# Editing a minibinder against bacterial DNA gyrase subunit B

Target, DNA gyrase subunit B protein (possibly a single domain): MKPLLFVITLVFAYPSYAIDFEKYKYVIITENECENIVSAIEKFEMLREYENLKAPNKQHNKCGIRYDGKLGCISITESSEALEENISFFENDPKWNSIATAMWNDCGVEYFGFERESISFE

Starting minibinder, 67 residues: MSRAEEIGRDILVENGVDEKQAVSLAALIASFLRRSFPDADLDDLTEDEEQQVREDAQDFVDLAREQ

This is the structural model for those sequences.
């Protein structure tokens, strides 16, 4: 009896992404000057955690320190409409606004500007 | 395709992003570069400009893998 040598053709396929880009097609990149950037990122993480719990639409977010020293963020949603629904949902949420205001204050502003770069995948 | 777009696209494709999506995202990253470097020549980047394109592409890859 010969052992069936399963040569696992190690399809070391590229790492699978957790995000399904056939579904999540709207990407936003933002950048802001930020005086207390480490503290702002901590508050961003609190905000993201709260959004993950409460938002009507899933939003994949990451913020960090860019090469030029500014606070940079990436956001991915299903569509621009999904993102706008999330924004509207949190517009008057006291907890969201408390965390967001603290993060903006860390950056030395009253709020982040709305200018951003975006693309929709086809 | 500008040099900035080529750099971003190549990183994204090397990390498994589909070619069409990589091209679109590379265009976004190249457009965004000018917020940090308003006078950037997208066909002739400085070292700092090139590094920011590379880091933005890598940040997308990291986000896509972490979620």
């Amino acid at each position: 009896m010969k052992p069936l040598l399963f040569v696992i053709t190690l399809v070391f396929a590229y790492p699978s992404y957790a995000i399904d880009f056939e579904k999540y097609k709207y990407v936003i990149i933002t950048e802001n000057e930020c005086e207390n950037i480490v503290s702002a990122i901590e508050k961003f993480e609190m905000l993201r955690e709260y959004e993950n719990l409460k938002a009507p639409n899933k939003q994949h977010n990451k913020c960090g320190i860019r090469y030029d020293g500014k606070l940079g963020c990436i956001s991915i949603t299903e569509s621009s409409e999904a993102l706008e629904e999330n924004i509207s949902f949190f517009e008057n949420d006291p907890k969201w606004n408390s965390i967001a205001t603290a993060m903006w204050n860390d950056c030395g502003v009253e709020y982040f500007g709305f200018e951003r770069e975006s693309i929709s995948f086809e | 395709m500008s040099r900035a777009e080529e750099i971003g696209r190549d990183i994204l494709v090397e990390n498994g992003v589909d070619e069409k999506q990589a091209v679109s995202l590379a265009a976004l990253i190249a457009s965004f570069l000018r917020r940090s470097f308003p006078d950037a020549d997208l066909d002739d980047l400085t070292e700092d400009e090139e590094q920011q394109v590379r880091e933005d592409a890598q940040d997308f890859v990291d986000l896509a893998r972490e979620q």

The site on the target comprised hydrophobic strand residues (Val27, Ile29, Ile74, Ile76, Ile119), aromatic loop residues (Tyr17, Phe21, Tyr67, Phe121) and charged groups, including Glu31, Arg66, Asp68, Glu115 and Glu117. The binder approached it mainly through helices 2 and 3. All structures and binding effects described here were predicted by computation, and none is an experimental result. Each round made one edit to the binder and was compared with the parent sequence, meaning the best design up to that point.

## Helix 2 and the target's C-terminal segment

Round 1 introduced p.Arg35Met in helix 2, where the arginine formed salt bridges with target Glu115 and Glu117. Computed binding went down, and the edit was dropped. Methionine still lay against both glutamates and also reached target Arg116, but without a charge it could form no salt bridges. This acidic patch probably needed a positive partner more than it needed packing.

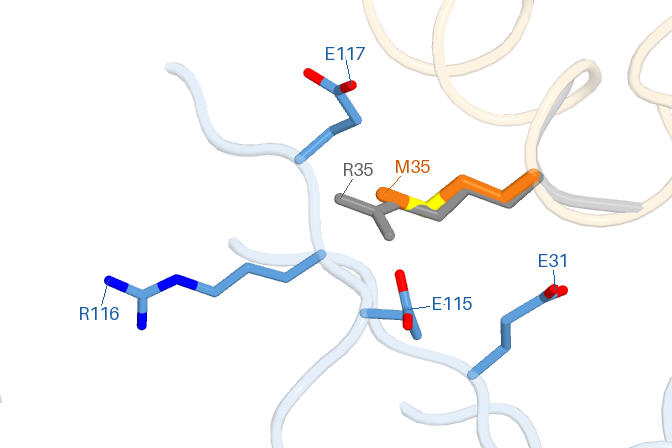
The p.Arg35Met edit beside target Glu31, Glu115, Arg116 and Glu117, with the old side chain gray, the new one orange and target residues blue. Each close-up shows one of several predicted models, with close polar atoms joined by dashes; the text follows the consensus of the predictions, so the two can differ.

In round 2, p.Gln21Arg replaced a helix 2 glutamine that rested on target Phe121. The edit was predicted to be strongly deleterious and was discarded. No reliable placement of the binder emerged, so the cause was uncertain; a longer, charged side chain may have fitted poorly at this aromatic edge.

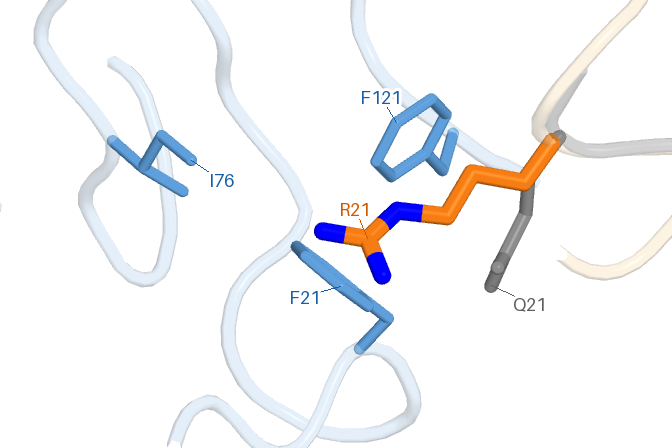
The p.Gln21Arg variant overlaid on the parent's pose, near target Phe21, Ile76 and Phe121.

One helical turn along, round 3 tested p.Leu25Glu at a leucine in contact with target Val27 and Phe121. Computed binding fell steeply, so leucine stayed. The variant could not be positioned with confidence. Burying a carboxylate against nonpolar side chains strips away its water without supplying a partner, which plausibly accounted for the loss.

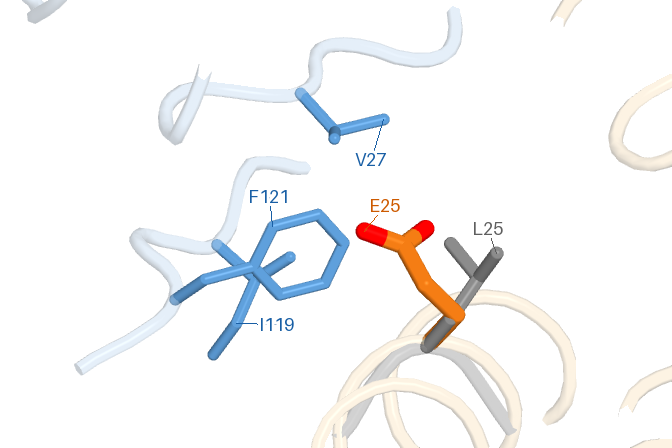
The p.Leu25Glu variant superposed on the parent's pose, with target Val27, Ile119 and Phe121.

## The C-terminal end of helix 3

Round 4 made p.Arg65Leu near the end of helix 3, where the arginine lay against target Tyr17. A large drop in computed binding ruled the edit out. The complex had no dependable geometry. Arginine can interact favorably with an aromatic ring while remaining solvated, which leucine cannot do, but this modest contact did not fully explain so large an effect.

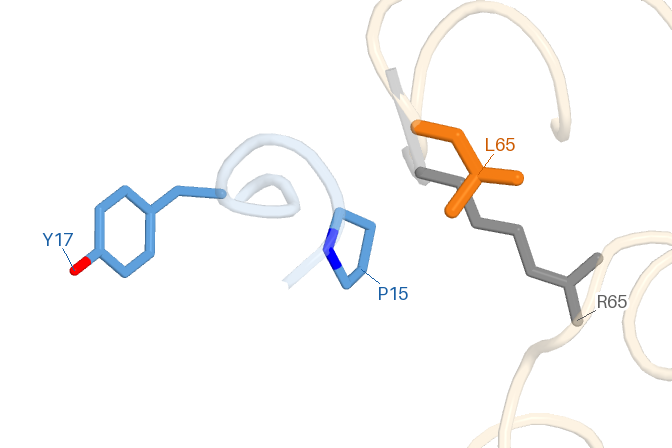
The p.Arg65Leu edit with target Pro15 and Tyr17.

The edit in round 5, p.Leu63His, concerned a helix 3 leucine nestled among target His60, Lys62, Ile74 and Ile76. It was predicted to be highly deleterious, and the parent sequence stood. With no trustworthy binding mode to inspect, the likeliest inference was that a flat, polar imidazole suited this partly hydrophobic pocket less well than an aliphatic side chain.

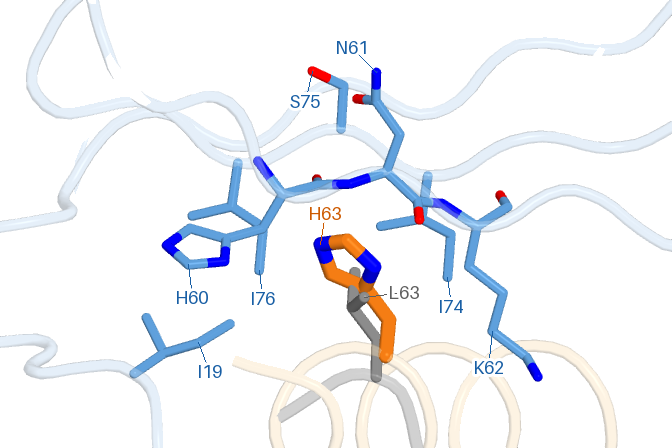
The p.Leu63His variant placed on the parent's pose, among target His60, Asn61, Lys62, Ile74 and Ile76.

Round 6 examined p.Ala64Arg. This helix 3 alanine touched target Tyr17 and Phe21 and shared a backbone-to-backbone hydrogen bond with target Ala18. Computed binding went down sharply, and the edit was rejected. The model settled on no convincing arrangement. A backbone hydrogen bond requires the chains to approach closely, which probably left no room for arginine.

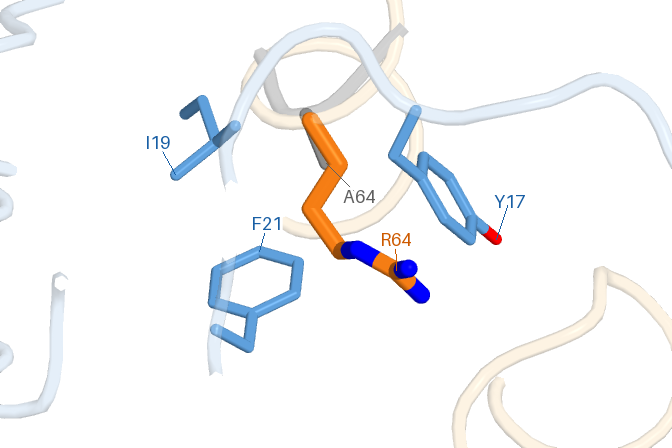
The p.Ala64Arg variant overlaid on the parent's pose, beside target Tyr17, Ile19 and Phe21.

## The flanks and center of the interface

In round 7, p.Gln52Trp placed an indole on helix 3 where glutamine had leaned on target Arg66. The edit was predicted to be deleterious and was not kept. Tryptophan contacted target Arg66 and Asp68, and binder Gln67 gained a hydrogen bond to target His60, but binder Ala64 lost touch with target Phe21. The bulky ring may have shifted the helix while gaining little from its charged surroundings.

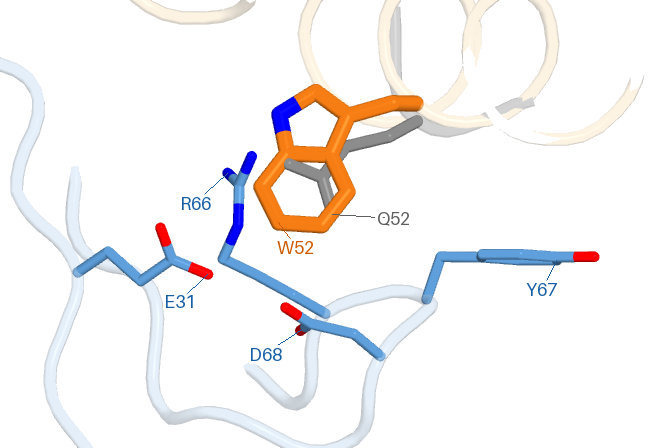
The p.Gln52Trp edit with target Glu31, Arg66, Tyr67 and Asp68.

Round 8 applied p.Ser24Val to a helix 2 serine that only grazed target Ile119 and Phe121. Computed binding decreased, and serine was retained. Valine packed against both residues, and new contacts appeared elsewhere with target Lys58, Tyr67 and Asp68, although binder Arg65 came away from target Tyr17. These changes did not clearly explain the decline; a β-branched side chain may have been awkward in the helix.

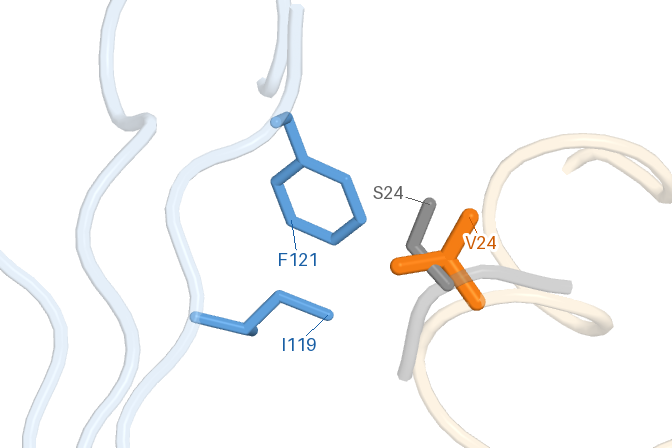
The p.Ser24Val edit next to target Ile119 and Phe121.

Round 9 tested p.Ala64Gly, removing the methyl group that touched target Tyr17 and Phe21. Computed binding went up, and this variant became the parent sequence. The backbone hydrogen bond to target Ala18 persisted. Binder Phe60 moved from target Phe21 onto target Val27 and Ile29, while binder Leu25 picked up target Phe21. Hydrogen bonds from binder Asn15 to target Tyr17 and from binder Ser36 to target Asp68 were lost. Taken with the arginine result, this suggested a tight space in which the smallest residue let the hydrophobic neighbors settle better.

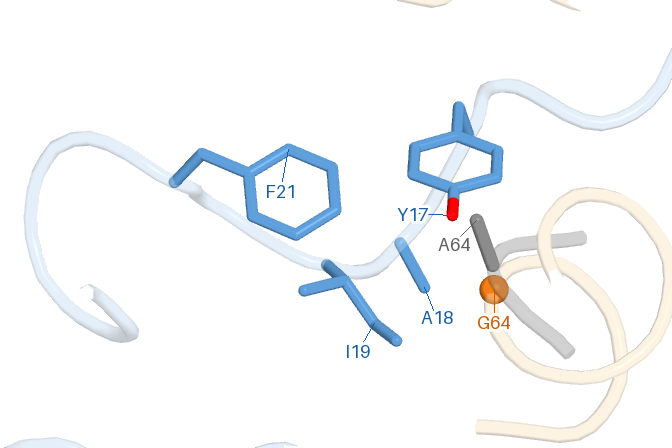
The p.Ala64Gly edit with target Tyr17, Ala18, Ile19 and Phe21.

In round 10, p.Leu28Ile altered the middle of helix 2, where leucine spanned target Val27, Ile29, Glu117, Ser118 and Ile119. Although chemically conservative, the edit was predicted to be strongly deleterious, and it was set aside. Isoleucine reached only target Ile29 and Ile119. Binder Arg35 also stopped packing against target Glu117, as did binder Glu55 against target Tyr67. Branching nearer the backbone apparently prevented the side chain from filling the same space.

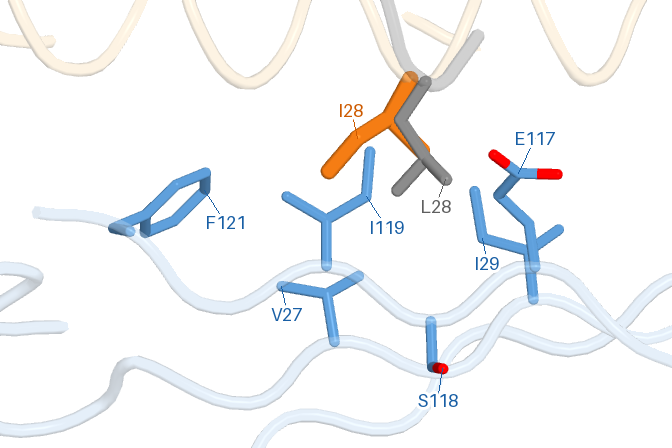
The p.Leu28Ile edit among target Val27, Ile29, Glu117, Ser118 and Ile119.

Round 11 introduced p.Phe32Ser in helix 2, replacing a ring that covered target Ile29, Thr30, Glu31, Arg66 and Glu117. The edit was predicted to be beneficial and joined p.Ala64Gly in the parent sequence. Serine still touched target Ile29 and made a hydrogen bond to target Arg66. Binder Arg35 gained a salt bridge with target Glu31, and binder Ser31 packed against target Glu117. The ring had probably been crowding charged groups that were better served by polar partners.

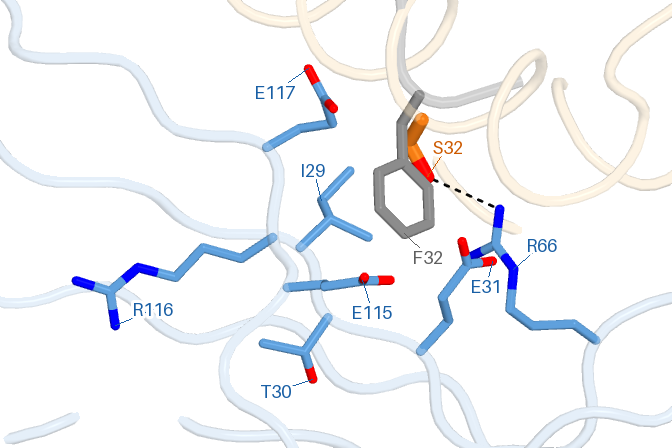
The p.Phe32Ser edit with target Ile29, Thr30, Glu31, Arg66 and Glu117.

## The Tyr67 loop and nearby strands

Round 12 made p.Leu63Ile in helix 3, where the leucine now contacted target His60, Asn61, Lys62 and Ile74. Computed binding was essentially unchanged, so the parent sequence was kept. Isoleucine preserved those contacts and added target Ile19. Given the histidine result, this pocket seemed to need aliphatic character while tolerating either branching pattern.

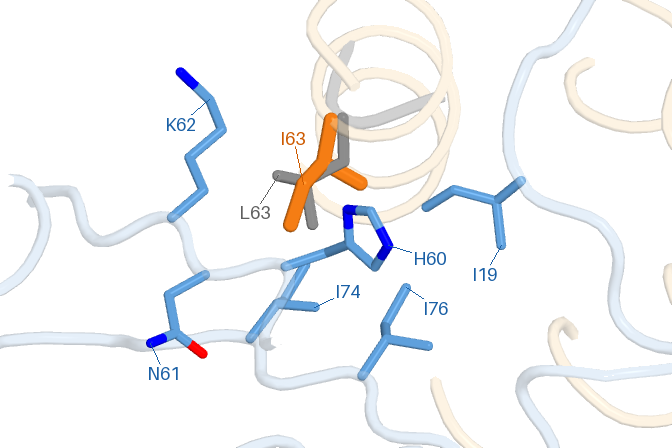
The p.Leu63Ile edit among target Ile19, His60, Asn61, Lys62 and Ile74.

In round 13, p.Glu55Gln neutralized a helix 3 glutamate lying against target Tyr67. Computed binding rose, and the edit was carried forward with the earlier two. Glutamine kept the tyrosine contact and formed a hydrogen bond to the backbone of target Ile65, while binder Ser32 gained contact with target Glu117. An amide, unlike a carboxylate, can donate a hydrogen bond to a backbone carbonyl, which likely contributed to the gain.

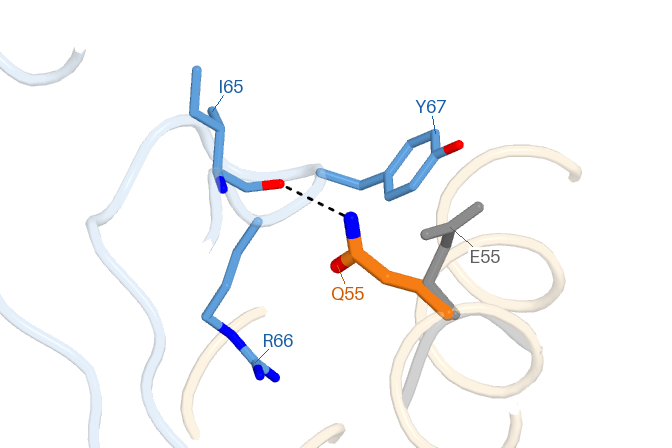
The p.Glu55Gln edit beside target Ile65, Arg66 and Tyr67.

Round 14 tested p.Gln51Pro early in helix 3, at another residue resting on target Tyr67. The edit was predicted to be neutral and was not adopted. Proline maintained the contact, suggesting that the glutamine amide was dispensable. Proline usually disturbs helices, but its position near the start of this one may have limited the cost.

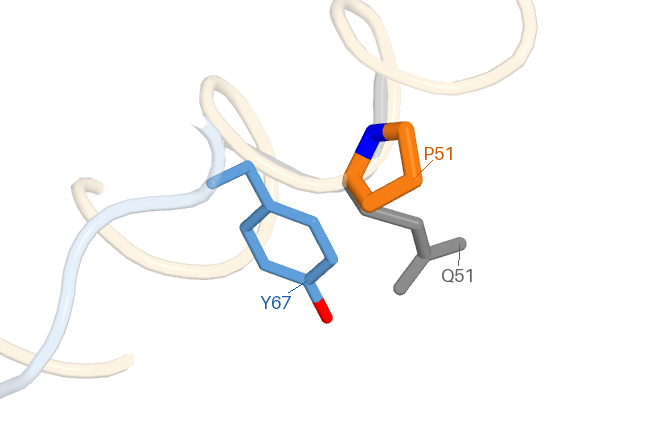
The p.Gln51Pro edit against target Tyr67.

Round 15 introduced p.Leu28Asn at the helix 2 leucine that bridged target Val27 and Ile29 and the stretch from target Glu117 to Ile119. Computed binding dropped heavily, leaving the parent sequence in place. No credible docking arrangement was obtained. Asparagine branches where leucine does but is shorter and polar, so together with the isoleucine result it implied that both shape and hydrophobicity mattered here.

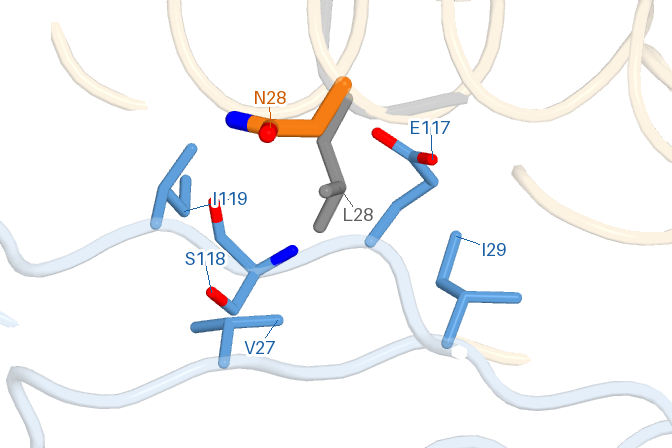
The p.Leu28Asn variant superposed on the parent's pose, with target Val27, Ile29, Glu117, Ser118 and Ile119.

In round 16, p.Gln51Leu exchanged the helix 3 glutamine beside target Tyr67 for an aliphatic residue. Computed binding held about level, and glutamine remained. Leucine also lay against the tyrosine, while binder Ser32 lost its contact with target Glu117. As with proline, this peripheral contact appeared largely indifferent to the side chain supplying it.

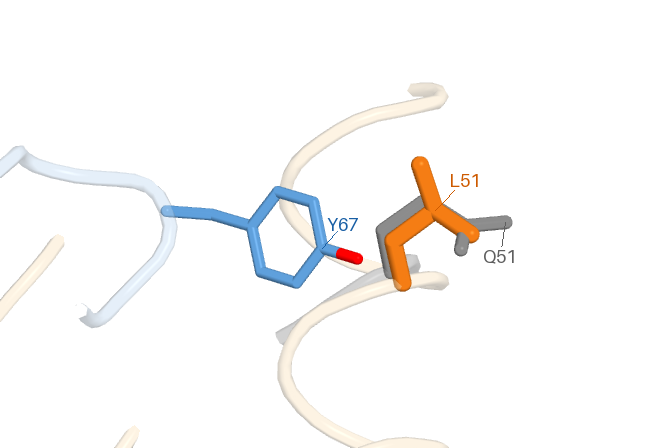
The p.Gln51Leu edit against target Tyr67.

## The complete interface

The best design carried p.Phe32Ser + p.Glu55Gln + p.Ala64Gly. Its computed binding was far above that of the starting minibinder, and its interface was modelled with confidence.

Final sequence: MSRAEEIGRDILVENGVDEKQAVSLAALIASSLRRSFPDADLDDLTEDEEQQVRQDAQDFVDLGREQ

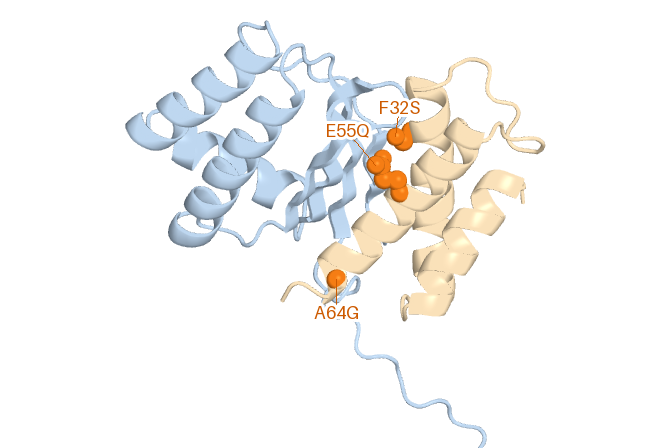
The whole final complex, with the target pale blue, the binder pale orange and side chains that differ from the start shown as orange spheres.

The predictions favored a hydrophobic center built from binder Leu25, Leu28, Phe60 and Leu63, covering target Phe21, Val27, Ile29, Ile74, Ile76, Ile119 and Phe121. Position 28 was best served by leucine specifically, whereas position 63 also accepted isoleucine; Phe60 was never varied. At binder position 64, glycine was preferred where the backbone bonded to target Ala18.

Around that center, the predictions favored matched polar groups on the binder: arginine at 35 for target Glu31, Glu115 and Glu117, a small serine at 32 for target Arg66, and a neutral amide at 55 for the backbone of target Ile65. Binder Asp56, also untested, formed a salt bridge with target Arg66. Binder Gln21, Ser24 and Arg65 were each preferred to the one alternative tried, while position 51 was permissive.

The predictions argued against polar or charged residues at binder positions 25, 28 and 63, bulk at 64, β-branching at 24 and 28, and removal of the charge at 35. They also disfavored large aromatic rings at 32 and 52, where the binder faced the charged surface around target Arg66.